# Designing a nanobody against an Actinomadura DUF222 domain-containing protein

The nanobody covers a patch of helices and adjoining loops on its target, a DUF222 domain-containing protein from Actinomadura. On this surface, an arginine and an asparagine lie beside tryptophans, leucines and a glycine. All structures and binding effects described here are computed, and none has been measured.

Target sequence: MAQAETQPPDSDPHLADELKNEAADWLVGLALRCDDRGYVERWCLRIGNGLPPGHPLLGLSALCVGHLSRRFGVVSDEARALVEELAARCERDPSDVDGNALSGLEDVHSYAPRRP

Starting binder: QVQLAETGGGLVQPGGARTLSCAASESISNMIFLGWYRQAPGKPRELVAEIYNNGSVNYGDSLKGRFTISRDNAANTVNLQMNNLAPEDTALYYCNALDLVSFRLFDYWGQGTQVTVSS

Computed backbone of the complex, before any changes:
Amino acid sequence: MAQAETQPPDSDPHLADELKNEAADWLVGLALRCDDRGYVERWCLRIGNGLPPGHPLLGLSALCVGHLSRRFGVVSDEARALVEELAARCERDPSDVDGNALSGLEDVHSYAPRRP
Amino acid sequence: QVQLAETGGGLVQPGGARTLSCAASESISNMIFLGWYRQAPGKPRELVAEIYNNGSVNYGDSLKGRFTISRDNAANTVNLQMNNLAPEDTALYYCNALDLVSFRLFDYWGQGTQVTVSS
């Protein structure tokens, strides 16, 4: 798979079916290898805003934004807000959002800090 | 299998308004997101709007605040209010929904409804 993926695919079930059987591995793979930061952020936002309390993909979506911050040095305001909210939910109730959200927040703060 | 059916398309004059509606064959209450995409002839499909299960929204970059997405879980619909329409908004508009079951993503699309803005 080429690192320089320049255009996001449409939401096409045939294009991603085998990866969608393992949604966690698929999302991590995007965060580590896809060069379209905006596309990966959109999927993190979809998953992190779309799942019920306790779902392990909630924390994972925040962790993946952390991966993007390490790779690109920047994340969107929307992706940052997602990670901040998920981390706050973890702090209030770790059974709601797991500790991956705190790891994601650490990465965002370390690698994509807000400009003062 | 979820089926999505769009209504509300048609011809509209420049500056006009239109509401598109999408009815789902199954409950939308637990969908990860619902959304609208559009495709003009010869162009790639582009995001118009998405609304997530927690109520957050995301709009495509080129819409200039003219469009508003909303969902009605009781009516099992997602709606797109379009204002101040221009010829560049002419496109086939598709309803889209994403569901997650047992760590598998399921992506559903409607057949589309045409919006044509006269020039």
């Amino acid at each position: 798979m080429a690192q320089a993926e320049t255009q996001p695919p449409d939401s096409d079930p045939h294009l991603a079916d085998e990866l969608k059987n393992e949604a966690a591995d698929w999302l991590v793979g995007l965060a580590l290898r896809c060069d379209d930061r905006g596309y990966v952020e959109r999927w993190c936002l979809r998953i992190g805003n779309g799942l019920p309390p306790g779902h392990p993909l909630l924390g994972l979506s925040a962790l993946c934004v952390g991966h993007l911050s390490r790779r690109f040095g920047v994340v969107s305001d929307e992706a940052r807000a997602l990670v901040e909210e998920l981390a706050a939910r973890c702090e209030r109730d770790p059974s709601d959002v797991d500790g991956n959200a705190l790891s994601g927040l650490e990465d965002v703060h370390s690698y994509a800090p807000r400009r003062p | 299998q979820v089926q999505l059916a769009e209504t509300g398309g048609g011809l509209v004059q420049p500056g006009g308004a239109r509401t598109l509606s999408c009815a789902a064959s199954e409950s939308i209450s637990n969908m990860i997101f619902l959304g609208w995409y559009r495709q003009a002839p010869g162009k790639p499909r582009e995001l118009v709007a998405e609304i997530y299960n927690n109520g957050s929204v995301n709009y495509g970059d080129s819409l200039k605040g003219r469009f508003t997405i909303s969902r009605d879980n009781a009516a099992n619909t997602v709606n797109l209010q379009m204002n101040n329409l221009a010829p560049e908004d002419t496109a086939l508009y598709y309803c889209n929904a994403l569901d997650l079951v047992s760590f598998r993503l399921f992506d559903y699309w409607g057949q589309g409804t045409q919006v044509t803005v006269s020039s």

Residues are numbered sequentially along each chain, without an antibody numbering scheme. At the start, target Arg46 meets the binder's Ile32 and Phe33 in CDR1, Tyr37 in the framework, and Glu50 and Tyr52 in CDR2. CDR2 also covers target Asn49 and Gly50, while CDR3 reaches target residues including Ala23, Trp26, Trp43 and Leu57. Each step makes substitutions in the template, meaning the best binder so far, and is compared with it.

Step 1. Problem: What is the predicted net effect on binding when the template receives I32E? Solution: A large loss. Binder Ile32 rests against target Arg46, Gly50 and Leu51, whereas the glutamate variant cannot be placed reliably. A charge probably suits this partly nonpolar spot poorly, even with an arginine nearby.

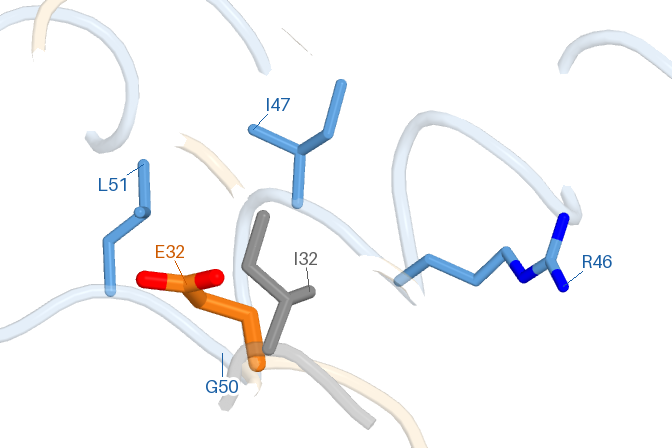
I32E is shown near target Arg46, Gly50 and Leu51, with the old side chain gray, the new one orange and target residues blue. Throughout, dashed lines are the polar contacts of just the one model drawn; the discussion ignores those that don't recur across predictions.

Step 2. Problem: True or false: Y52T/N54L is predicted to weaken binding. Solution: True, greatly. Binder Tyr52 lies against target Arg46 and Asn49, and binder Asn54 hydrogen-bonds to that same asparagine. The variant has no dependable pose. Losing the ring, the amide or both could be responsible.

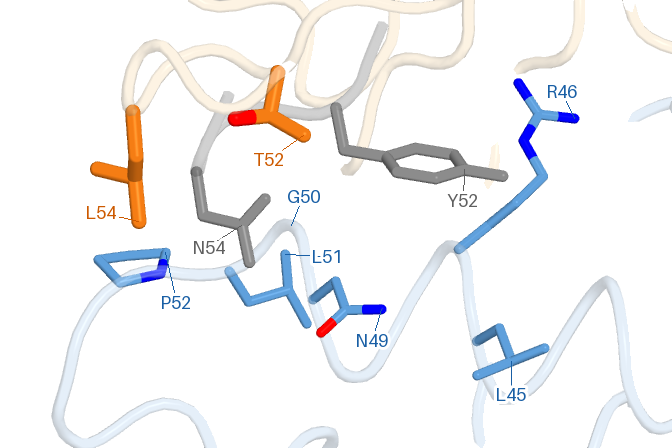
Y52T/N54L is shown with target Arg46, Asn49 and Gly50.

Step 3. Problem: Gain, loss or no change from I32P/F103S? Solution: A predicted loss. In a shifted pose, binder Pro32 retains target Gly50 and Leu51 but loses Arg46. In CDR3, Ser103 keeps the backbone hydrogen bond to target Ala23 but gives up the phenylalanine's packing against target His55, Pro56 and Leu57. The two effects cannot be separated.

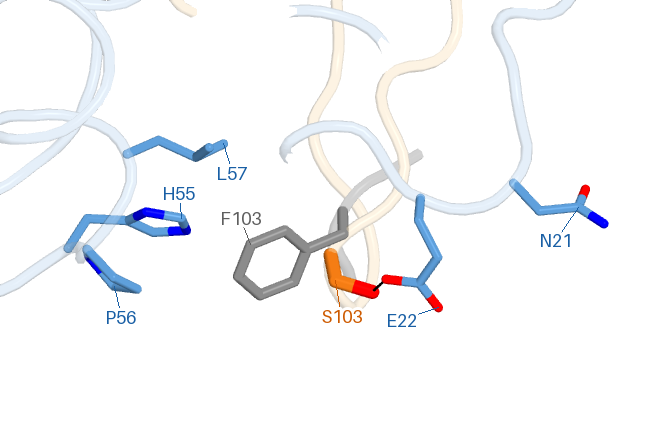
F103S is shown with target His55, Pro56 and Leu57.

Step 4. Problem: How would you characterise the effect of I32V on binding? Solution: Highly favourable: predicted binding improves greatly, and this variant becomes the template. Binder Val32 touches only target Gly50, where isoleucine also reaches Arg46 and Leu51. The contacts alone do not explain the gain, though a smaller nonpolar side chain may let CDR1 settle more comfortably.

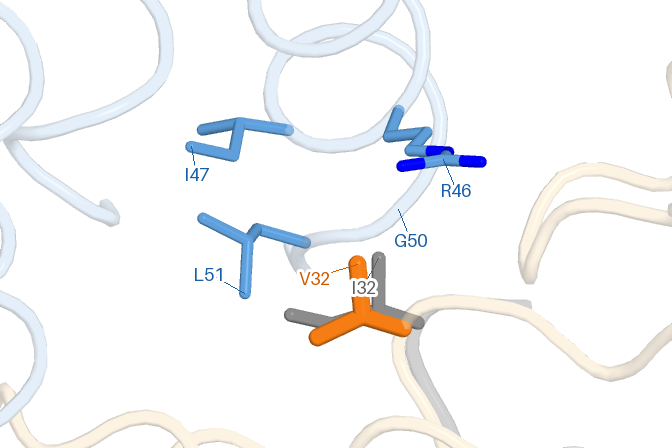
I32V is shown with target Arg46, Gly50 and Leu51.

Step 5. Problem: What net effect on binding is expected from N53T? Solution: A large loss. Binder Thr53 in CDR2 preserves the asparagine's contact with target Gly50 and adds a hydrogen bond to its backbone. Elsewhere, binder Arg104 loses target Asn21, and binder Leu105 loses its packing and backbone hydrogen bond with target Lys20. The local contacts do not account for the result: an extra hydrogen bond need not improve a design.

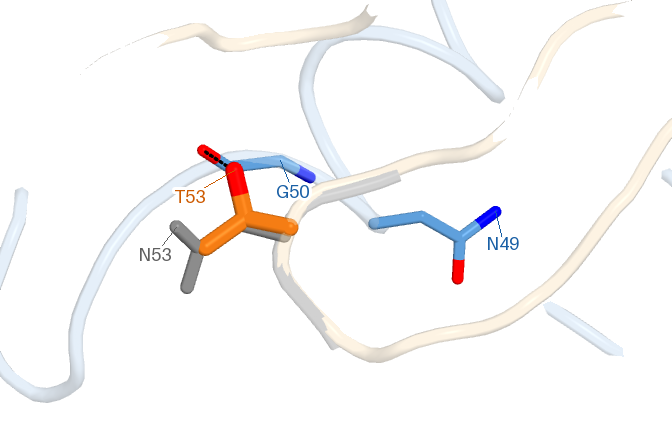
N53T is shown with target Asn49 and Gly50.

Step 6. Problem: True or false: L105D weakens modelled binding. Solution: True. Leu105 in CDR3 nestles against target Lys20, Ala23 and Trp26, while aspartate only grazes target Gln3. The pose shifts, making new contacts with target Leu45 and Ile47 but breaking binder Phe103's backbone bond to target Ala23. A short, charged side chain seems a poor match for this hydrophobic patch.

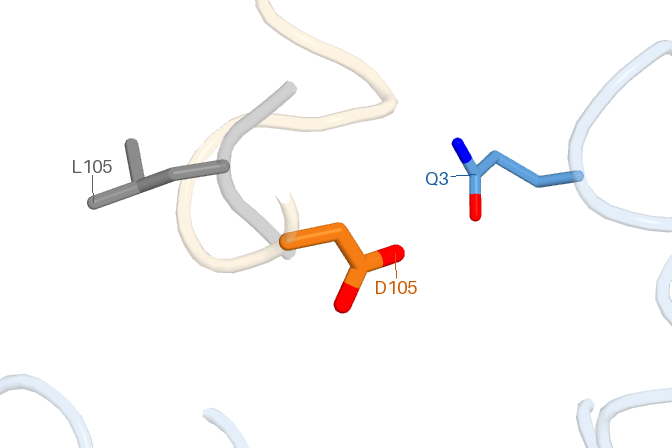
L105D is shown near target Gln3, with the old binder laid onto the new pose.

Step 7. Problem: Gain, loss or no change from N54F/R104G? Solution: A large predicted loss. In the template, binder Asn54 hydrogen-bonds to target Asn49 and binder Arg104 touches target Asn21. The variant finds no convincing placement. Phenylalanine lacks the polar amide and glycine may loosen CDR3, so either could contribute.

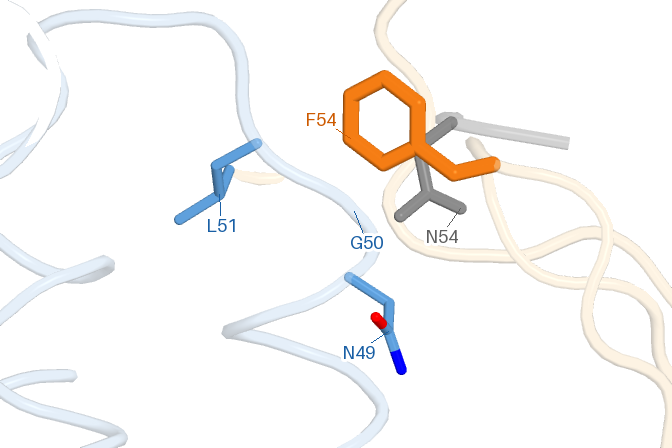
N54F is shown with target Asn49, Gly50 and Leu51.

Step 8. Problem: How would you characterise the effect of Y52L? Solution: Unfavourable: computed binding suffers severely. Replacing only binder Tyr52, which lies against target Arg46 and Asn49, is enough to leave the pose uncertain. Hydrophobicity appears insufficient here. A flat tyrosine ring can lie along an arginine in a way that branched leucine cannot.

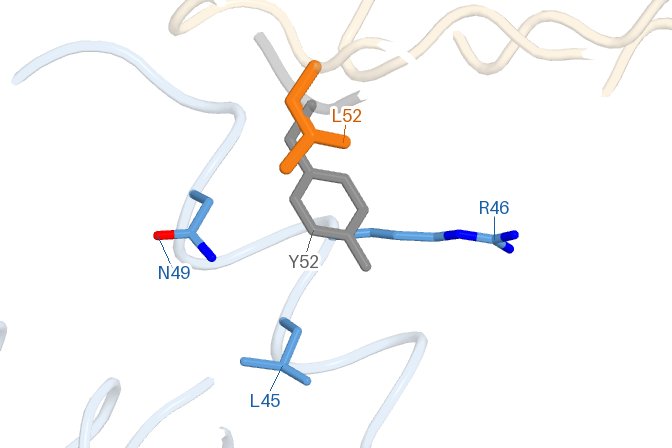
Y52L is shown with target Leu45, Arg46 and Asn49.

Step 9. Problem: What is the predicted net effect of V32N/L105D? Solution: A large loss in binding. The binder adopts a different pose. Its Asn32 only brushes target Gly50 and Leu51, where valine sits against Gly50, and its Asp105 finds no lasting replacement for leucine's contacts with target Lys20, Ala23 and Trp26. Since L105D alone costs less, the polar residue at position 32 probably adds to the damage.

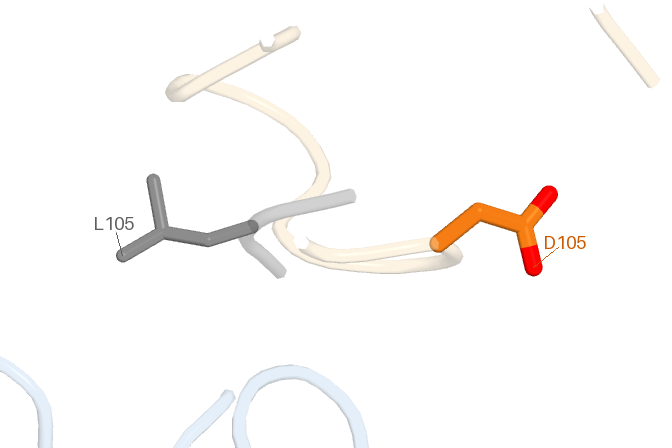
L105D is shown with the old binder laid onto the new pose and no target residue close enough to draw.

Step 10. Problem: True or false: V32R/R104Y is expected to make a weaker binder. Solution: True, much weaker. Binder Val32 and Arg104 contact target Gly50 and Asn21 respectively, but the variant yields no trustworthy complex. A long, charged residue may fit poorly at position 32, although the tyrosine could share the blame.

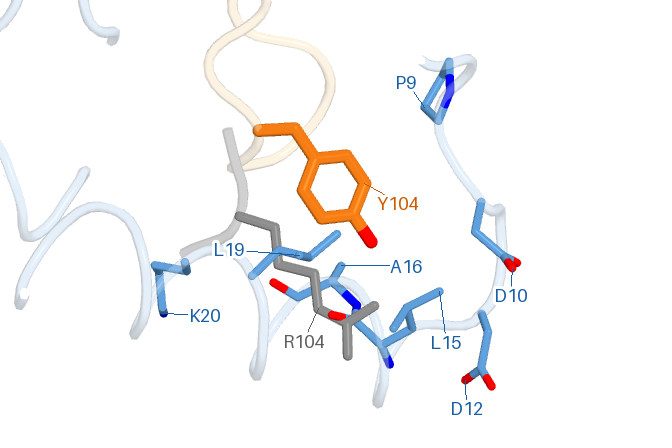
R104Y is shown with target Leu15, Leu19 and Lys20.

Step 11. Problem: Gain, loss or no change from N53R/F103M? Solution: A predicted gain, and both substitutions join the template. Binder Arg53 extends the asparagine's contact with target Gly50 to Leu51 and Pro52. Binder Met103 keeps the backbone bond to target Ala23 and the contact with Leu57, but loses target His55 and Pro56. Arginine's long chain may help by lying along the target loop, though neither substitution is tested alone.

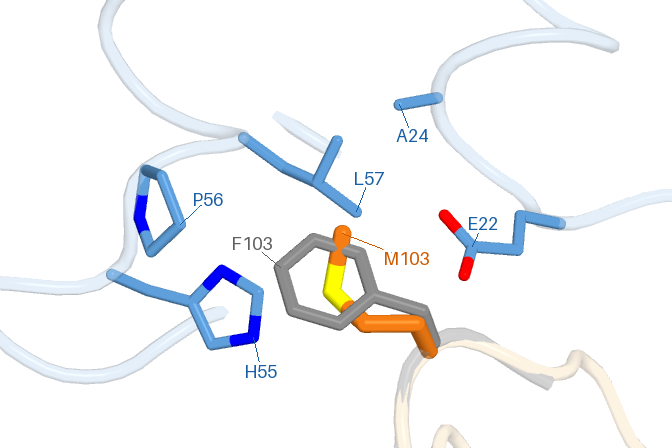
F103M is shown with target His55, Pro56 and Leu57.

Step 12. Problem: How would you characterise the effect of E50V/D107Y? Solution: Unfavourable: predicted binding falls sharply. Binder Glu50 forms a salt bridge with target Arg46, whereas Asp107 in CDR3 hardly reaches target Leu15. The variant has no reliable pose. Removing the charge pair is the likelier cause, but a bulky tyrosine may also interfere.

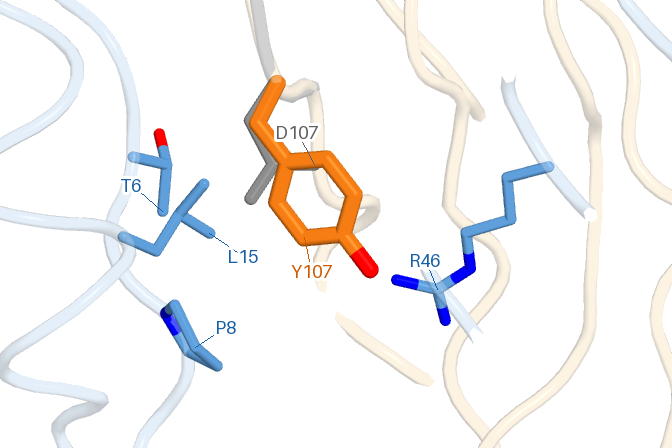
D107Y is shown near target Thr6, Pro8, Leu15 and Arg46, with the variant laid onto the earlier pose.

Step 13. Problem: What net effect is computed for L105D in the present template? Solution: A loss in binding. Binder Leu105 contacts target Ala23 and Trp26, while aspartate merely skims target Leu19. As the pose shifts, the binder picks up target Arg42 and Leu45, but its Arg53 and Leu100 both lose target Leu51. As in step 6, the patch appears to prefer a nonpolar partner.

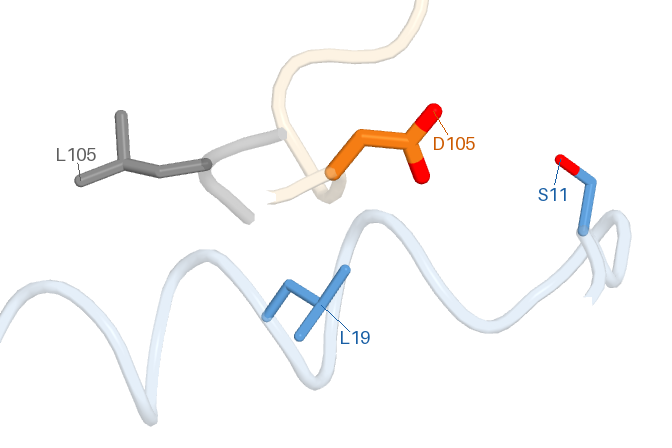
L105D is shown near target Ser11 and Leu19, with the old binder laid onto the new pose.

Step 14. Problem: True or false: S56R/L105F weakens predicted binding. Solution: False, it is predicted to strengthen it, and both substitutions enter the template. In CDR2, Ser56 scarcely meets target Asn49, but arginine hydrogen-bonds to it and forms a salt bridge with target Glu85. Binder Phe105 retains target Ala23 and Trp26 and adds Ile47, although binder Leu100 loses target His55 and Leu57. Both larger side chains plausibly help by reaching compatible partners, but their shares are unknown.

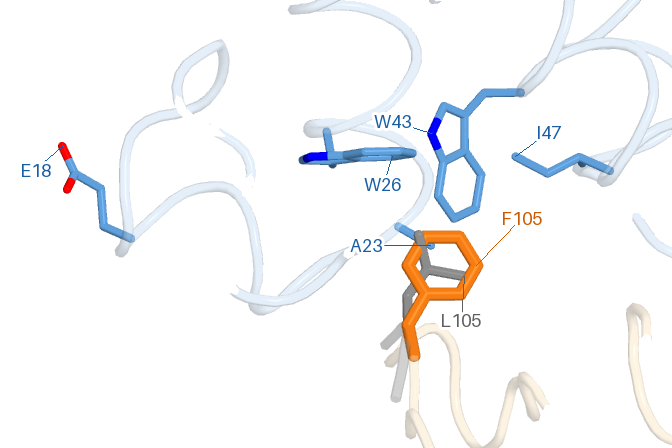
L105F is shown with target Ala23, Trp26 and Ile47.

Step 15. Problem: Gain, loss or no change from V32D/Y52T? Solution: A large computed loss. The binder gives up both the valine against target Gly50 and the ring against target Arg46 and Asn49, and its placement becomes uncertain. Steps 1 and 8 suggest that either substitution could hurt.

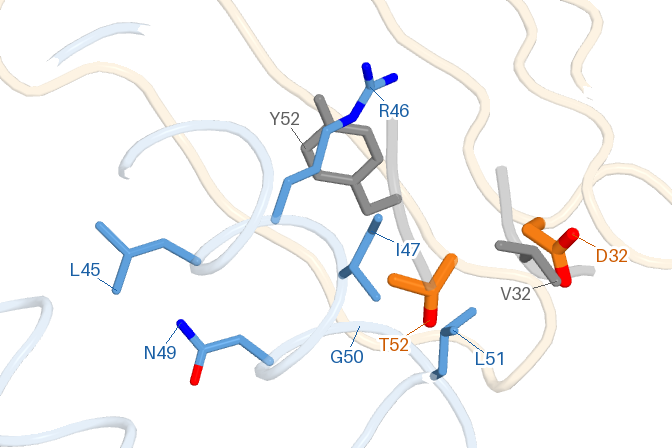
V32D/Y52T is shown with target Arg46, Asn49 and Gly50.

Step 16. Problem: How would you characterise the effect of Y52H/R53L? Solution: Unfavourable: modelled binding suffers greatly. Binder His52 keeps target Arg46 but loses Asn49, and binder Leu53 only grazes target Gly50 and Pro52, where arginine packs. Despite some new contacts, the shifted pose trades binder Asn54's original hydrogen bonds with target Asn49 for a different bond to its backbone. The shorter side chains may seat CDR2 less well.

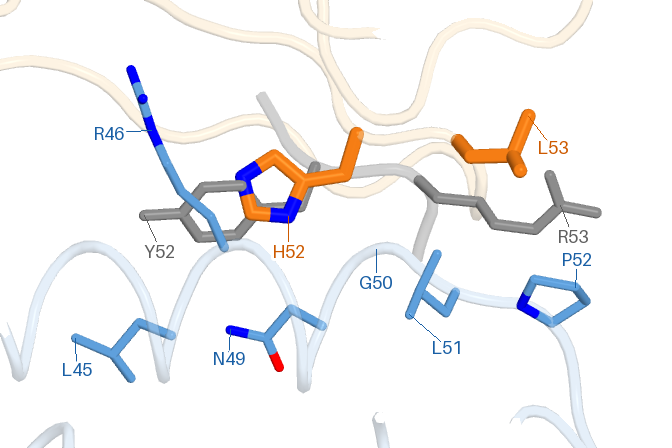
Y52H/R53L is shown with target Arg46, Asn49, Gly50 and Pro52.

Step 17. Problem: What net effect on binding is predicted for R53W/L98P? Solution: A large loss. Binder Arg53 lies along target Gly50, Leu51 and Pro52, and Leu98 in CDR3 rests on target Trp43. No credible pose emerges for the variant. Tryptophan might crowd the target loop, or proline might distort the CDR3 backbone.

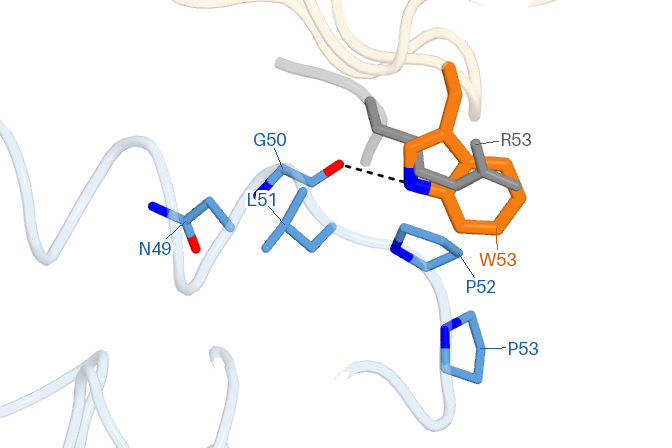
R53W is shown with target Gly50, Leu51 and Pro52.

Step 18. Problem: True or false: Y52W/N54Y lowers the expected affinity. Solution: True, by a wide margin. Binder Tyr52 and Asn54 both meet target Asn49, and with larger aromatics in their places the complex cannot be modelled with confidence. Crowding or the loss of the asparagine's hydrogen bonding may be responsible.

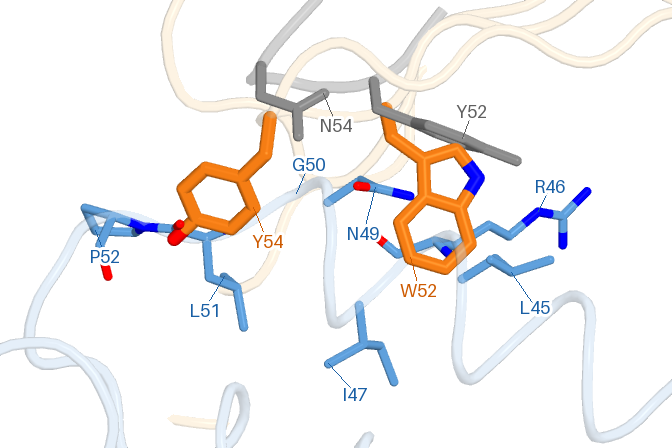
Y52W/N54Y is shown near target Arg46 and Asn49, with the variant laid onto the earlier pose.

Step 19. Problem: Gain, loss or no change from Y52N/R53V? Solution: A large predicted loss. Binder Asn52 hydrogen-bonds to the backbone of target Asn49 and touches Gly50, but lacks tyrosine's contact with target Arg46. Binder Val53 keeps only a faint contact with target Gly50. The pose shifts, and framework Arg45 gains a hydrogen bond to target Asp10 while framework Tyr37 loses its bond to target Arg46. The new bonds apparently cannot repay what is lost.

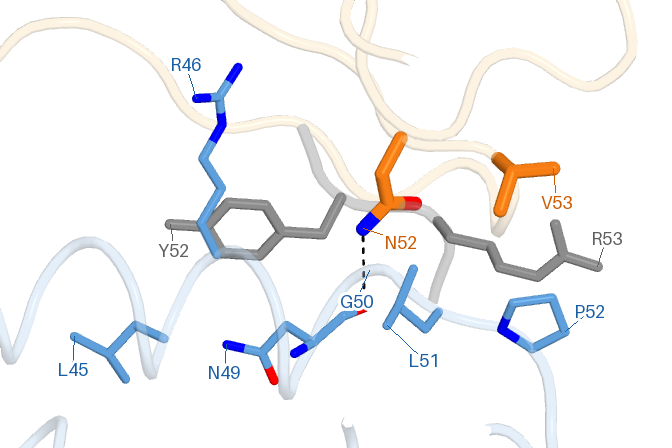
Y52N/R53V is shown with target Arg46, Asn49, Gly50 and Pro52.

The best design overall is the template from step 14, I32V/N53R/S56R/F103M/L105F. It is predicted to bind far better than the starting nanobody, and its interface is modelled with confidence.

Final binder: QVQLAETGGGLVQPGGARTLSCAASESISNMVFLGWYRQAPGKPRELVAEIYRNGRVNYGDSLKGRFTISRDNAANTVNLQMNNLAPEDTALYYCNALDLVSMRFFDYWGQGTQVTVSS

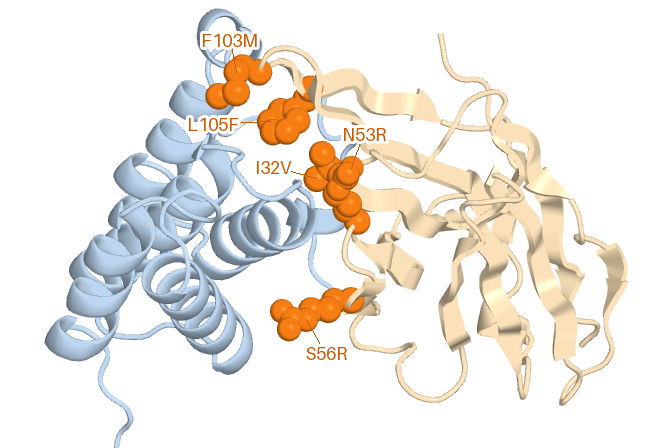
The final complex is shown with the target pale blue, the binder pale orange and the side chains that differ from the start as orange spheres.

The predictions favour a binder that surrounds target Arg46, offering a negative charge from Glu50, a hydrogen bond from Tyr37 and aromatic packing from Phe33 and Tyr52. Beside this core, they favour a small nonpolar valine at binder position 32 and a hydrogen-bonding asparagine at 54, facing target Asn49. Long arginines at binder positions 53 and 56 extend the interface to target Pro52 and Glu85 respectively, though each is tested only alongside another substitution. In CDR3, hydrophobic side chains fare best: Leu98 on target Trp43, Leu100 on target Leu51, Met103 on target Leu57, and Phe105 on target Ala23, Trp26 and Ile47.

The predictions argue most directly against glutamate at binder position 32, leucine at 52, threonine at 53 and aspartate at 105. Paired substitutions also caution against other charged or polar residues at 32, other replacements of binder Tyr52, bulky residues at 54, proline at 98 and removal of the acid at 50.